Changing a minibinder against a Gilvibacter TonB-dependent receptor

The target is a TonB-dependent receptor from Gilvibacter, possibly a single domain of it.

Target sequence: MLSLFANPVFAQARTVSGVVSSTDGPLEGATVILKGSLDYVITDEDGKFEFPRELNKDDVLLITALGLEDAEVVIEADTNFISPILADDPVVIIAALRTEPSKKSQQPEQQ

Starting binder sequence: ETYYLYRLEAYLEDGVWRFRPKGEDPIIEQANLDKLTISANASDDEIKKIIAKRLAKLKDYIFVVVLGPPQKLKGRLMRRVFIFQRPKNQ

Structure prediction before any mutation:
């Protein structure tokens, strides 16, 4: 009789999948990253992903895409499917800072 | 081993990729990536190697560079650059 149950105690790791969306629907090309690791996946044309390794309770997924705000999802004990919706990102603020500064004033400064 | 994540955006301008941080990320200044240009004809592997070479000057760390696919955003061709950092062997 082989011990097929030998490690259920730690088998809280689970496959997590999901659909990433923007306000305009499912989002292709979003990146889902396990924080603290090198593990990631990119969503398909339907916004779908399956994370390439099993995840544990309290793992954090960072979901990010060009032009959209990041989302973070904390994996719970019963999480196996997530449907995060990314909000529009404010217009690229760093790009604005990269251009000519909008000189707000040339007022004399008394120090 | 825990990796810290930096994010940059690459944008295409005048035949070269240029780089800027997403937000106020200090890695671009620390590694002088804000002045880096890379030919638009460079392969993904070449782009990653050039960035990694700049990052290697920041001693005591291991960096891994990942490129997102090119996408058009507001009339500009752009891509994400992910920079994972961890301390060297502790």
């Amino acid at each position: 009789m082989l011990s097929l149950f030998a490690n259920p105690v730690f088998a809280q790791a689970r496959t997590v999948s999901g659909v990433v969306s923007s306000t305009d629907g499912p989002l292709e090309g979003a990146t889902v990253i396990l924080k603290g690791s090198l593990d990631y996946v990119i969503t398909d044309e339907d916004g779908k992903f399956e994370f390439p390794r099993e995840l544990n309770k309290d793992d954090v997924l960072l979901i990010t895409a060009l032009g959209l705000e990041d989302a973070e999802v904390v994996i719970e004990a019963d999480t196996n499917f997530i449907s995060p919706i990314l909000a529009d990102d404010p217009v690229v603020i760093i790009a604005a800072l990269r251009t000519e500064p909008s000189k707000k004033s040339q007022q004399p400064e008394q120090q | 081993e825990t990796y810290y994540l930096y994010r940059l955006e690459a944008y295409l301008e005048d035949g070269v990729w240029r780089f800027r941080p997403k937000g106020e990320d200090p890695i671009i200044e620390q590694a002088n990536l804000d002045k880096l240009t890379i030919s638009a004809n460079a392969s993904d592997d070449e782009i990653k190697k050039i960035i990694a070479k700049r990052l290697a000057k920041l001693k005591d760390y291991i960096f891994v560079v990942v490129l997102g696919p090119p996408q058009k955003l507001k009339g500009r061709l752009m891509r994400r650059v992910f920079i994972f950092q961890r301390p060297k062997n502790q």

All structures and binding effects described here are predicted by computation, and none has been measured.

What happens with arginine in place of the binder's Lys22, a loop residue that forms a salt bridge with the target's Asp89? The mutant ranks higher and becomes the parent sequence. Arg22 keeps that bridge and adds one to the target's Asp70, probably because its broad charged tip can serve both acids. The binder's Arg7 also gains a hydrogen bond to the target's Thr64.

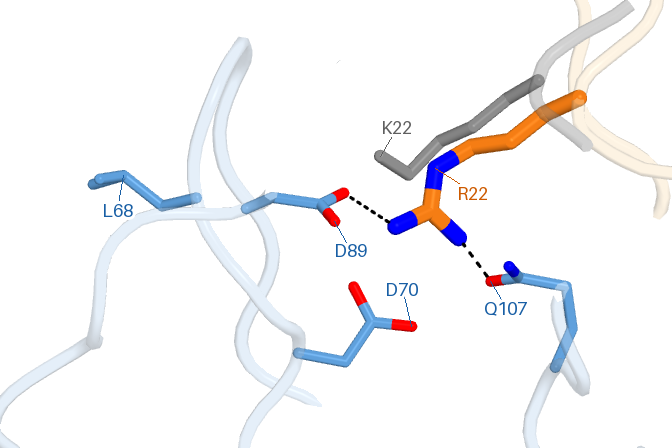
Arginine in place of Lys22 near the target's Leu68, Asp70 and Asp89, with the old side chain gray, the new one orange and target residues blue. These views use one predicted model apiece and draw its polar contacts as dashes; the text counts only contacts that most of the models share.

How does valine fare in place of Phe84, a binder strand residue resting against the target's Ile33, Ser37 and Leu38? It ranks far lower, and the parent sequence stays. No reliable binding arrangement is predicted. Valine is likely too short to cover this largely nonpolar patch.

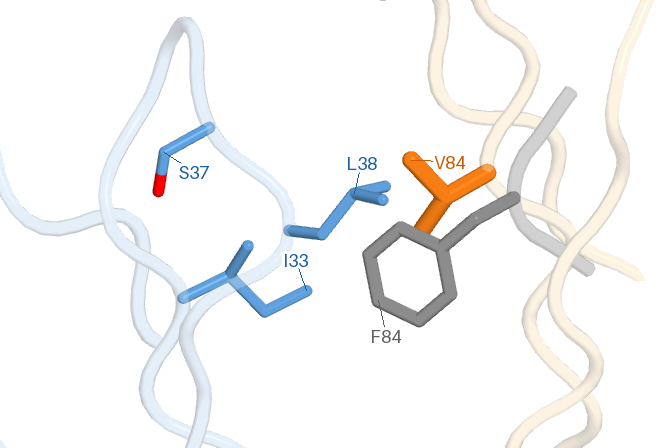
Valine in place of Phe84, with the target's Ile33, Ser37 and Leu38.

What about leucine in place of Phe84, together with phenylalanine in place of Leu73, a strand residue lying against the target's Gly67? This pair ranks far lower and is dropped. Phe73 reaches the target's Leu66, Gly67 and Ile93, but Leu84 retains only Leu38. The binder's Arg80 gains a salt bridge to the target's Asp70, while Arg7 loses its bond to Thr64. Given the valine result, poorer coverage at position 84 is a plausible cause, though either change could contribute.

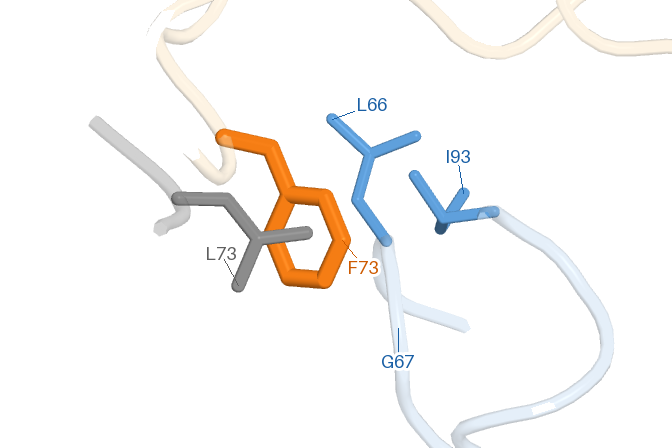
Phenylalanine in place of Leu73, with the target's Leu66, Gly67 and Ile93.

The binder's Arg20, on a strand, hydrogen-bonds to the backbone of the target's Val92. What does alanine do in its place? The ranking holds about level, so arginine stays. Ala20 has no lasting contact, and the binder shifts, with its Met78 meeting the target's Ala96 and its Leu73 leaving Gly67. The bond to Val92 seems dispensable.

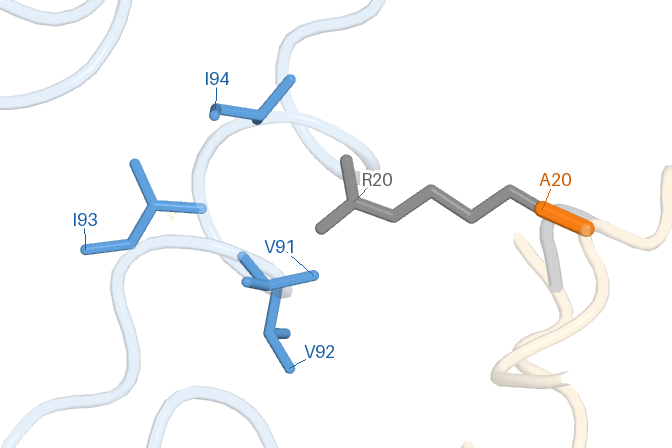
Alanine in place of Arg20, with the target's Val91, Val92, Ile93 and Ile94.

Does arginine in place of the binder's Glu1, which only grazes the target's Gly36, make a difference? The mutant ranks about the same and is not kept. Arg1 brushes Gly36 just as lightly, and the binder's Leu73 loses touch with the target's Gly67. Charge probably matters little at this loose chain end.

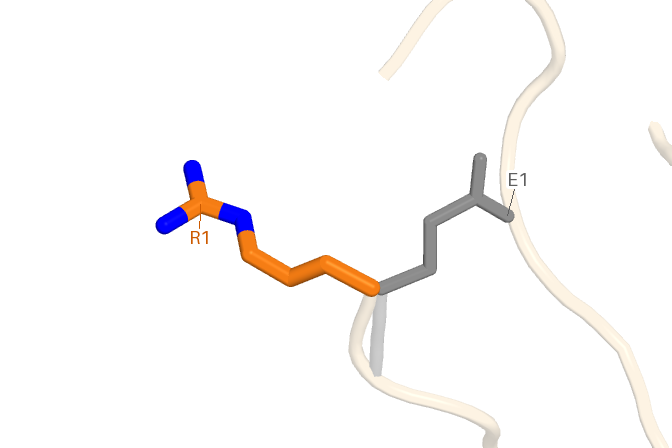
Arginine in place of Glu1, with no target residue near enough to draw.

On the binder's first strand, Arg7 hydrogen-bonds to the target's Thr64 and forms a salt bridge with Asp70. Where does glutamine in its place rank? It ranks higher, and the parent sequence now carries it. Gln7 hydrogen-bonds to both of those residues. With the binder's Arg22 already paired with Asp70, a neutral amide may satisfy the same partners without crowding two positive charges together.

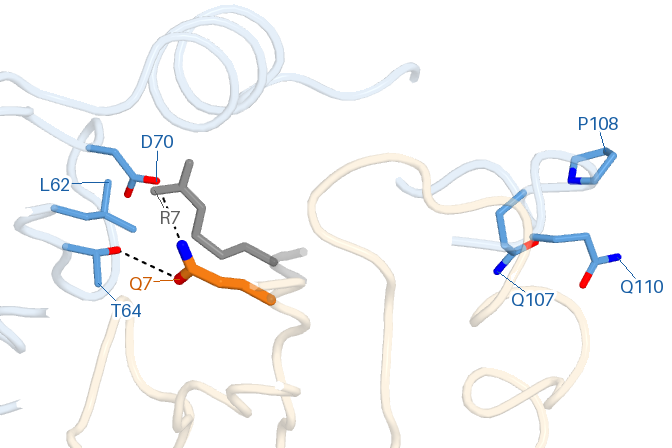
Glutamine in place of Arg7, with the target's Leu62, Thr64 and Ddummy70.

What follows from lysine in place of Glu9, a residue on the same strand that skims the target's Leu66? The ranking is essentially unchanged, and glutamate remains. The binder shifts, and Lys9 finds no steady partner. So light a contact probably contributes little.

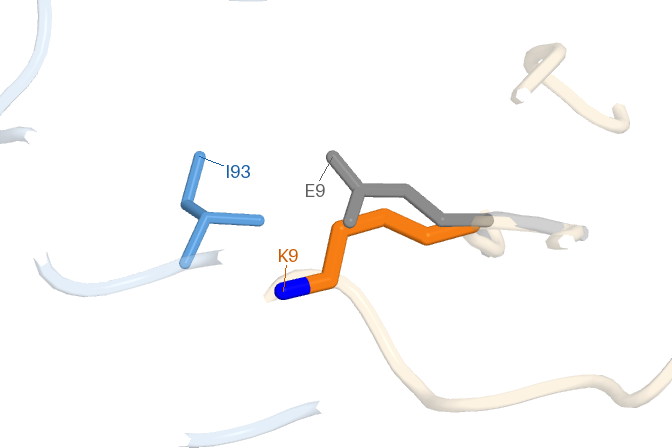
Lysine in place of Glu9 near the target's Ile93, with the old binder laid onto the new pose.

The binder's Met78 leans on the target's Leu66, and Arg80, on the same strand, hydrogen-bonds to the target's Thr64 and the backbone of Ala65. What if leucine stands in place of Met78 and tyrosine in place of Arg80? The mutant ranks lower, and neither change is kept. Leu78 still meets Leu66, while Tyr80 lies against Ala65 and Leu66 without either hydrogen bond. Losing those polar contacts may be the cost, but the two changes are not tested apart.

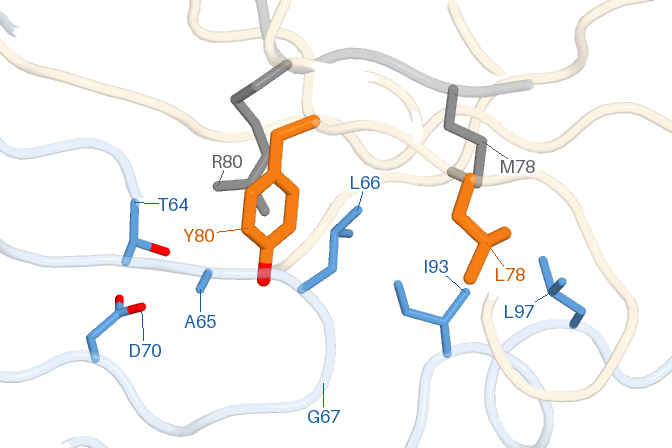
Tyrosine in place of Arg80 and leucine in place of Met78, with the target's Thr64, Ala65 and Leu66.

How does the binder respond to arginine back in place of Gln7, which bonds to the target's Thr64 and Asp70, plus proline in place of Val66, a strand residue touching the target's Tyr40? The result ranks far lower and is discarded. Arg7 resumes its earlier contacts, and Pro66 still touches Tyr40. Arginine alone ranks below glutamine here, but the size of the drop suggests that proline adds to it. Lacking a backbone NH, proline may disturb the strand.

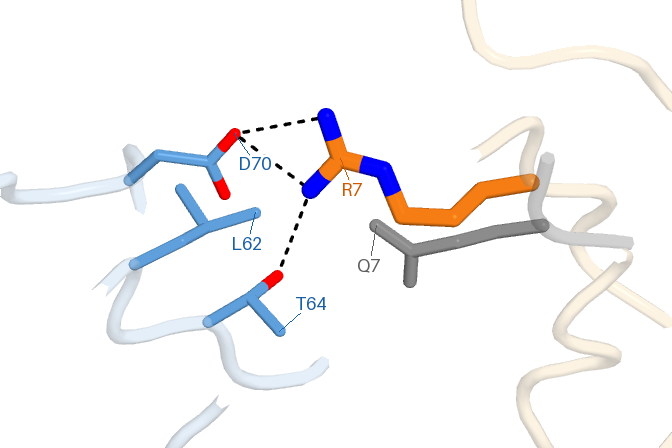
Arginine in place of Gln7, with the target's Leu62, Thr64 and Asp70.

The binder's Tyr3, in a loop, touches the target's Leu38 and makes a backbone-to-backbone hydrogen bond with Gly36. What comes of asparagine in its place? Far lower is where this mutant ranks, so tyrosine stays. The binder moves, and Asn3 holds neither contact. Although any such residue offers a backbone, the ring's support on Leu38 may be what positions it for bonding.

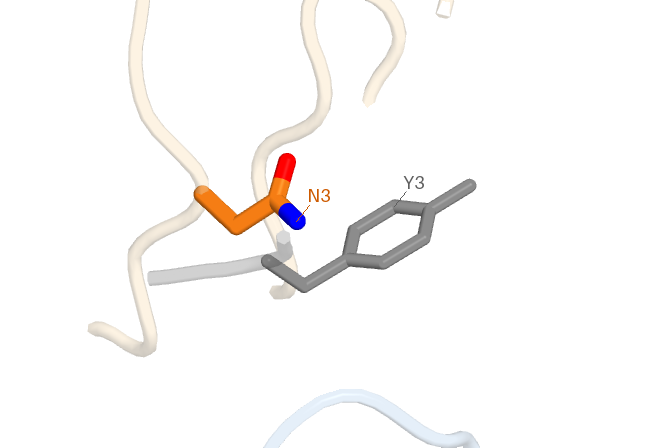
Asparagine in place of Tyr3, with the old binder laid onto the new pose and no target residue near enough to draw.

What is the effect of glutamine in place of Arg22, which in the parent sequence bridges to the target's Asp70 and Asp89 and bonds to the backbone of Leu68? The mutant ranks lower and is set aside. The binder shifts, leaving Gln22 without a stable contact. Shorter and uncharged, glutamine cannot form salt bridges, which suggests that both reach and positive charge count here.

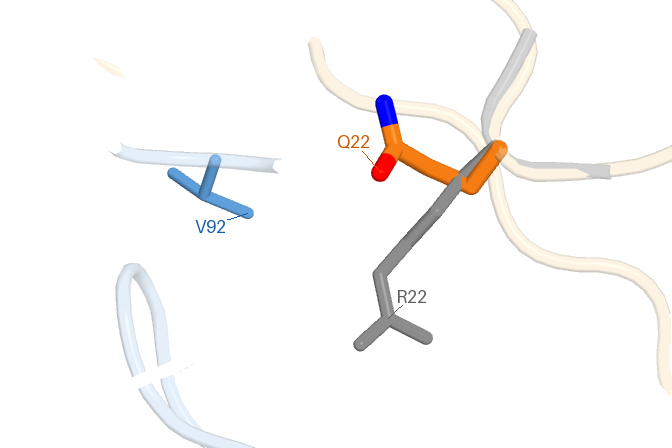
Glutamine in place of Arg22 near the target's Val92, with the old binder laid onto the new pose.

The binder's Glu1 grazes the target's Gly36, and its strand residue Phe82 covers the target's Thr31, Ile33 and Thr64. How do methionine in place of Glu1 and asparagine in place of Phe82 do together? They rank far lower, leaving the parent sequence as it is. Met1 still grazes Gly36, and Asn82 only brushes Thr31. Gln7 loses its bond to the target's Asp70, though the binder's Thr2, Glu9 and Arg22 gain contacts. Since position 1 tolerates arginine, the missing ring is the likelier cause, without being tested alone.

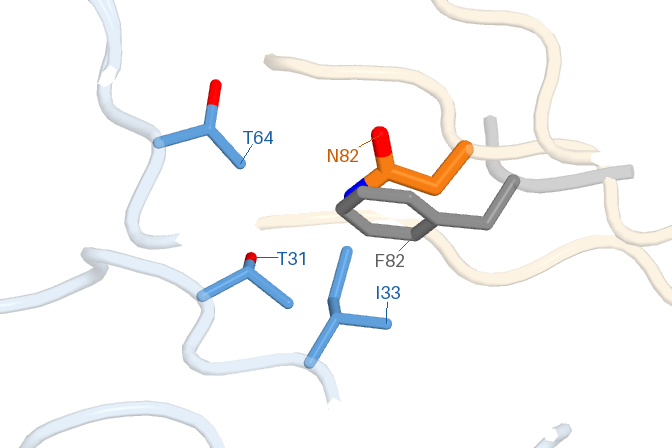
Asparagine in place of Phe82, with the target's Thr31, Ile33 and Thr64.

What about isoleucine in place of Pro70, a binder loop residue with no regular target contact, and glutamine in place of Arg80, which bonds to the target's Thr64 and Ala65 backbone? This mutant ranks higher, and both changes enter the parent sequence. Ile70 makes no steady contact either, while Gln80 keeps the Thr64 bond and nestles against Ala65 and Leu66. The binder shifts, bringing its Glu9 onto the target's Leu66 and its Arg22 into a bond with the Ala65 backbone. A compact amide may fit better, or removing proline may let the loop settle; the credit cannot be divided.

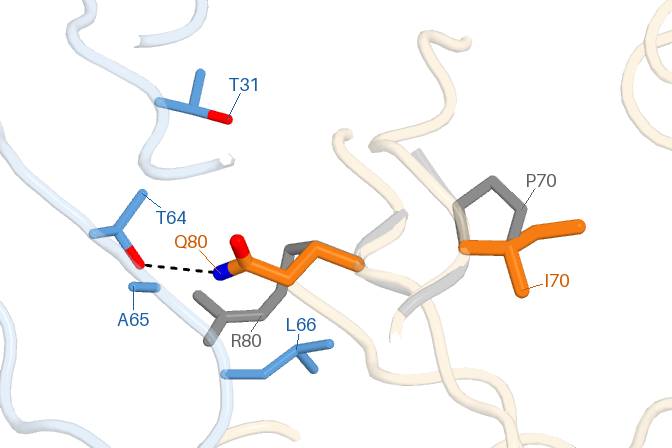
Glutamine in place of Arg80 and isoleucine in place of Pro70, with the target's Thr31, Thr64, Ala65 and Leu66 and the old binder laid onto the new pose.

The binder's Gln30 sits in a helix without a steady target contact, and its Leu73 now rests on the target's Leu66. What do phenylalanine in place of Gln30 and isoleucine in place of Leu73 bring? The ranking hardly moves, and neither is adopted. Phe30 gains no partner, and Ile73 keeps the Leu66 contact, as might be expected of a similar nonpolar side chain.

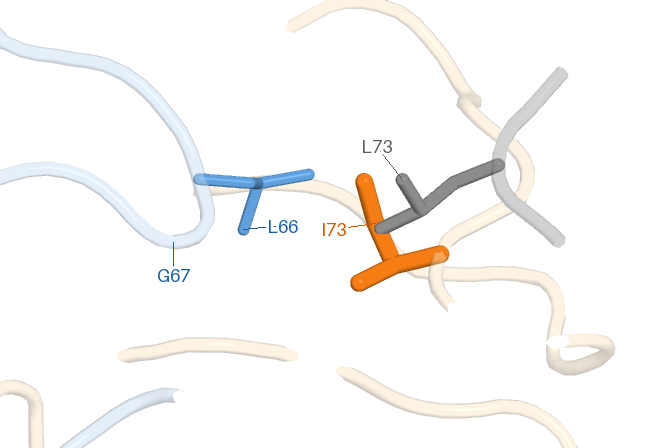
Isoleucine in place of Leu73, with the target's Leu66 and Gly67.

How does arginine fare in place of Pro26, another binder helix residue with no lasting hold on the target? It ranks about level with the parent sequence, which is retained. Arg26 finds no steady partner, so its charge probably has little to act on.

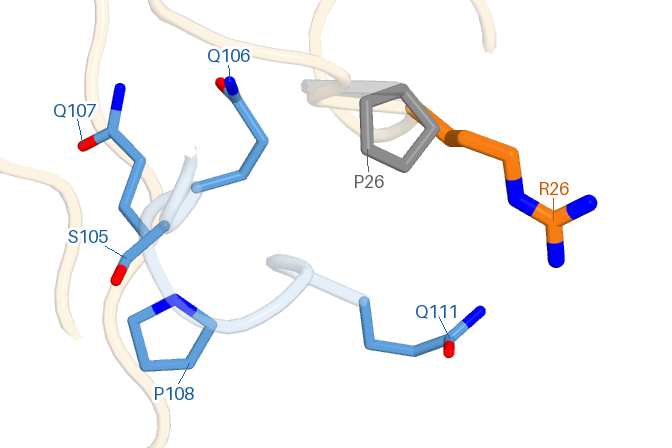
Arginine in place of Pro26, with the target's Ser105, Gln106, Gln107 and Pro108.

What happens with arginine in place of Phe84, the binder's ring over the target's Ile33, Ser37 and Leu38? The mutant ranks far lower and is not carried forward. Arg84 touches Leu38 and hydrogen-bonds to the backbones of Ser37 and Leu38, but gives up Ile33. The binder's Leu5 picks up Ile33, while Leu73 leaves the target's Leu66. New hydrogen bonds apparently cannot replace a broad nonpolar face on this patch.

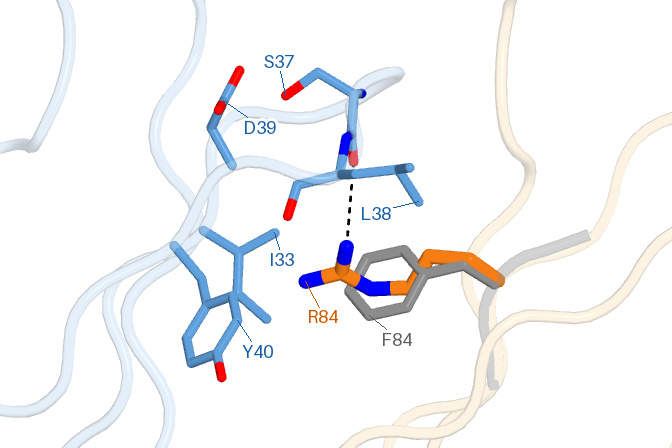
Arginine in place of Phe84, with the target's Ile33, Ser37, Leu38 and Tyr40 and the old binder laid onto the new pose.

And what of glutamate in place of the binder's Pro26, which has no steady target contact? The ranking is again much the same, and proline stays. Glu26 gains no lasting contact, so this position seems indifferent to either charge.

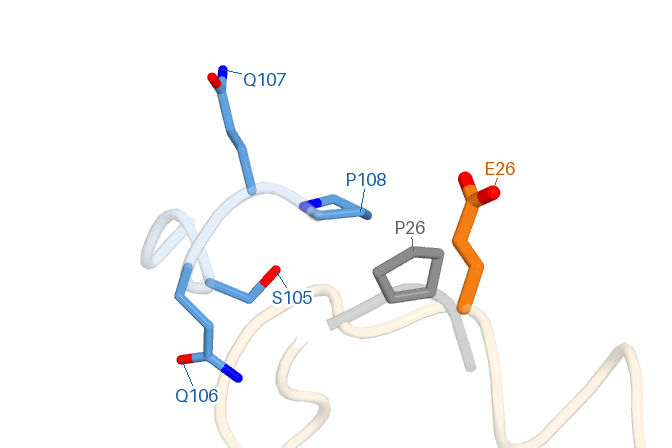
Glutamate in place of Pro26, with the target's Ser105, Gln106, Gln107 and Pro108.

How does a mutant rank with asparagine in place of that same Pro26 and tryptophan in place of Gln7, the hydrogen-bond partner of the target's Thr64 and Asp70? It ranks lower, and the parent sequence stands. Trp7 presses against the target's Leu62, Thr64 and Asp70 but bonds to none. Asn26 has no stable contact, and the binder's Gln80 gains packing against Thr64. Because position 26 tolerates other changes, the lost hydrogen bonds are the likelier explanation.

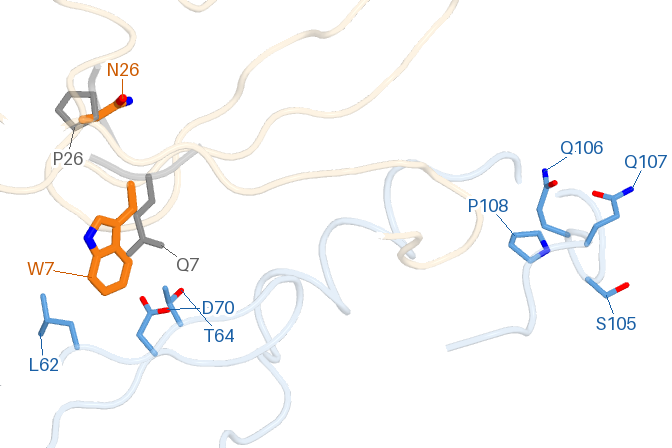
Tryptophan in place of Gln7 and asparagine in place of Pro26, with the target's Leu62, Thr64, Asp70 and Ser105 to Pro108.

The best design overall carries Gln7, Arg22, Ile70 and Gln80. It ranks far higher than the starting binder, and its interface is predicted with confidence.

Final binder sequence: ETYYLYQLEAYLEDGVWRFRPRGEDPIIEQANLDKLTISANASDDEIKKIIAKRLAKLKDYIFVVVLGPIQKLKGRLMRQVFIFQRPKNQ

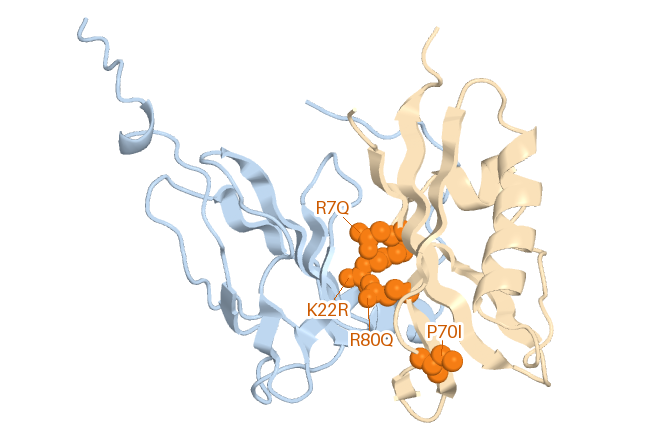
The whole final complex, with the target pale blue, the binder pale orange and side chains that differ from the start as orange spheres.

For this target, the predictions favor aromatic rings on the patch around its Thr31, Ile33 and Leu38, supplied by the binder's Tyr3, Phe82 and Phe84. Around the target's Thr64 and Asp70, they favor hydrogen bonding: glutamine at binder position 7 and the long, positive arginine at 22. Glutamine at 80 also fits, though it is tested only alongside Ile70. The binder's Leu73 and Met78 give nonpolar cover to the target's Leu66, while binder positions 1, 9, 20, 26 and 30 appear tolerant of the changes tried.

The predictions argue against smaller or polar replacements for the three rings and against removing the charge at binder position 22. Less certainly, since these come in paired changes, they also disfavor bulky aromatics that sacrifice hydrogen bonds at 7 or 80, and proline in the binder's strand at 66.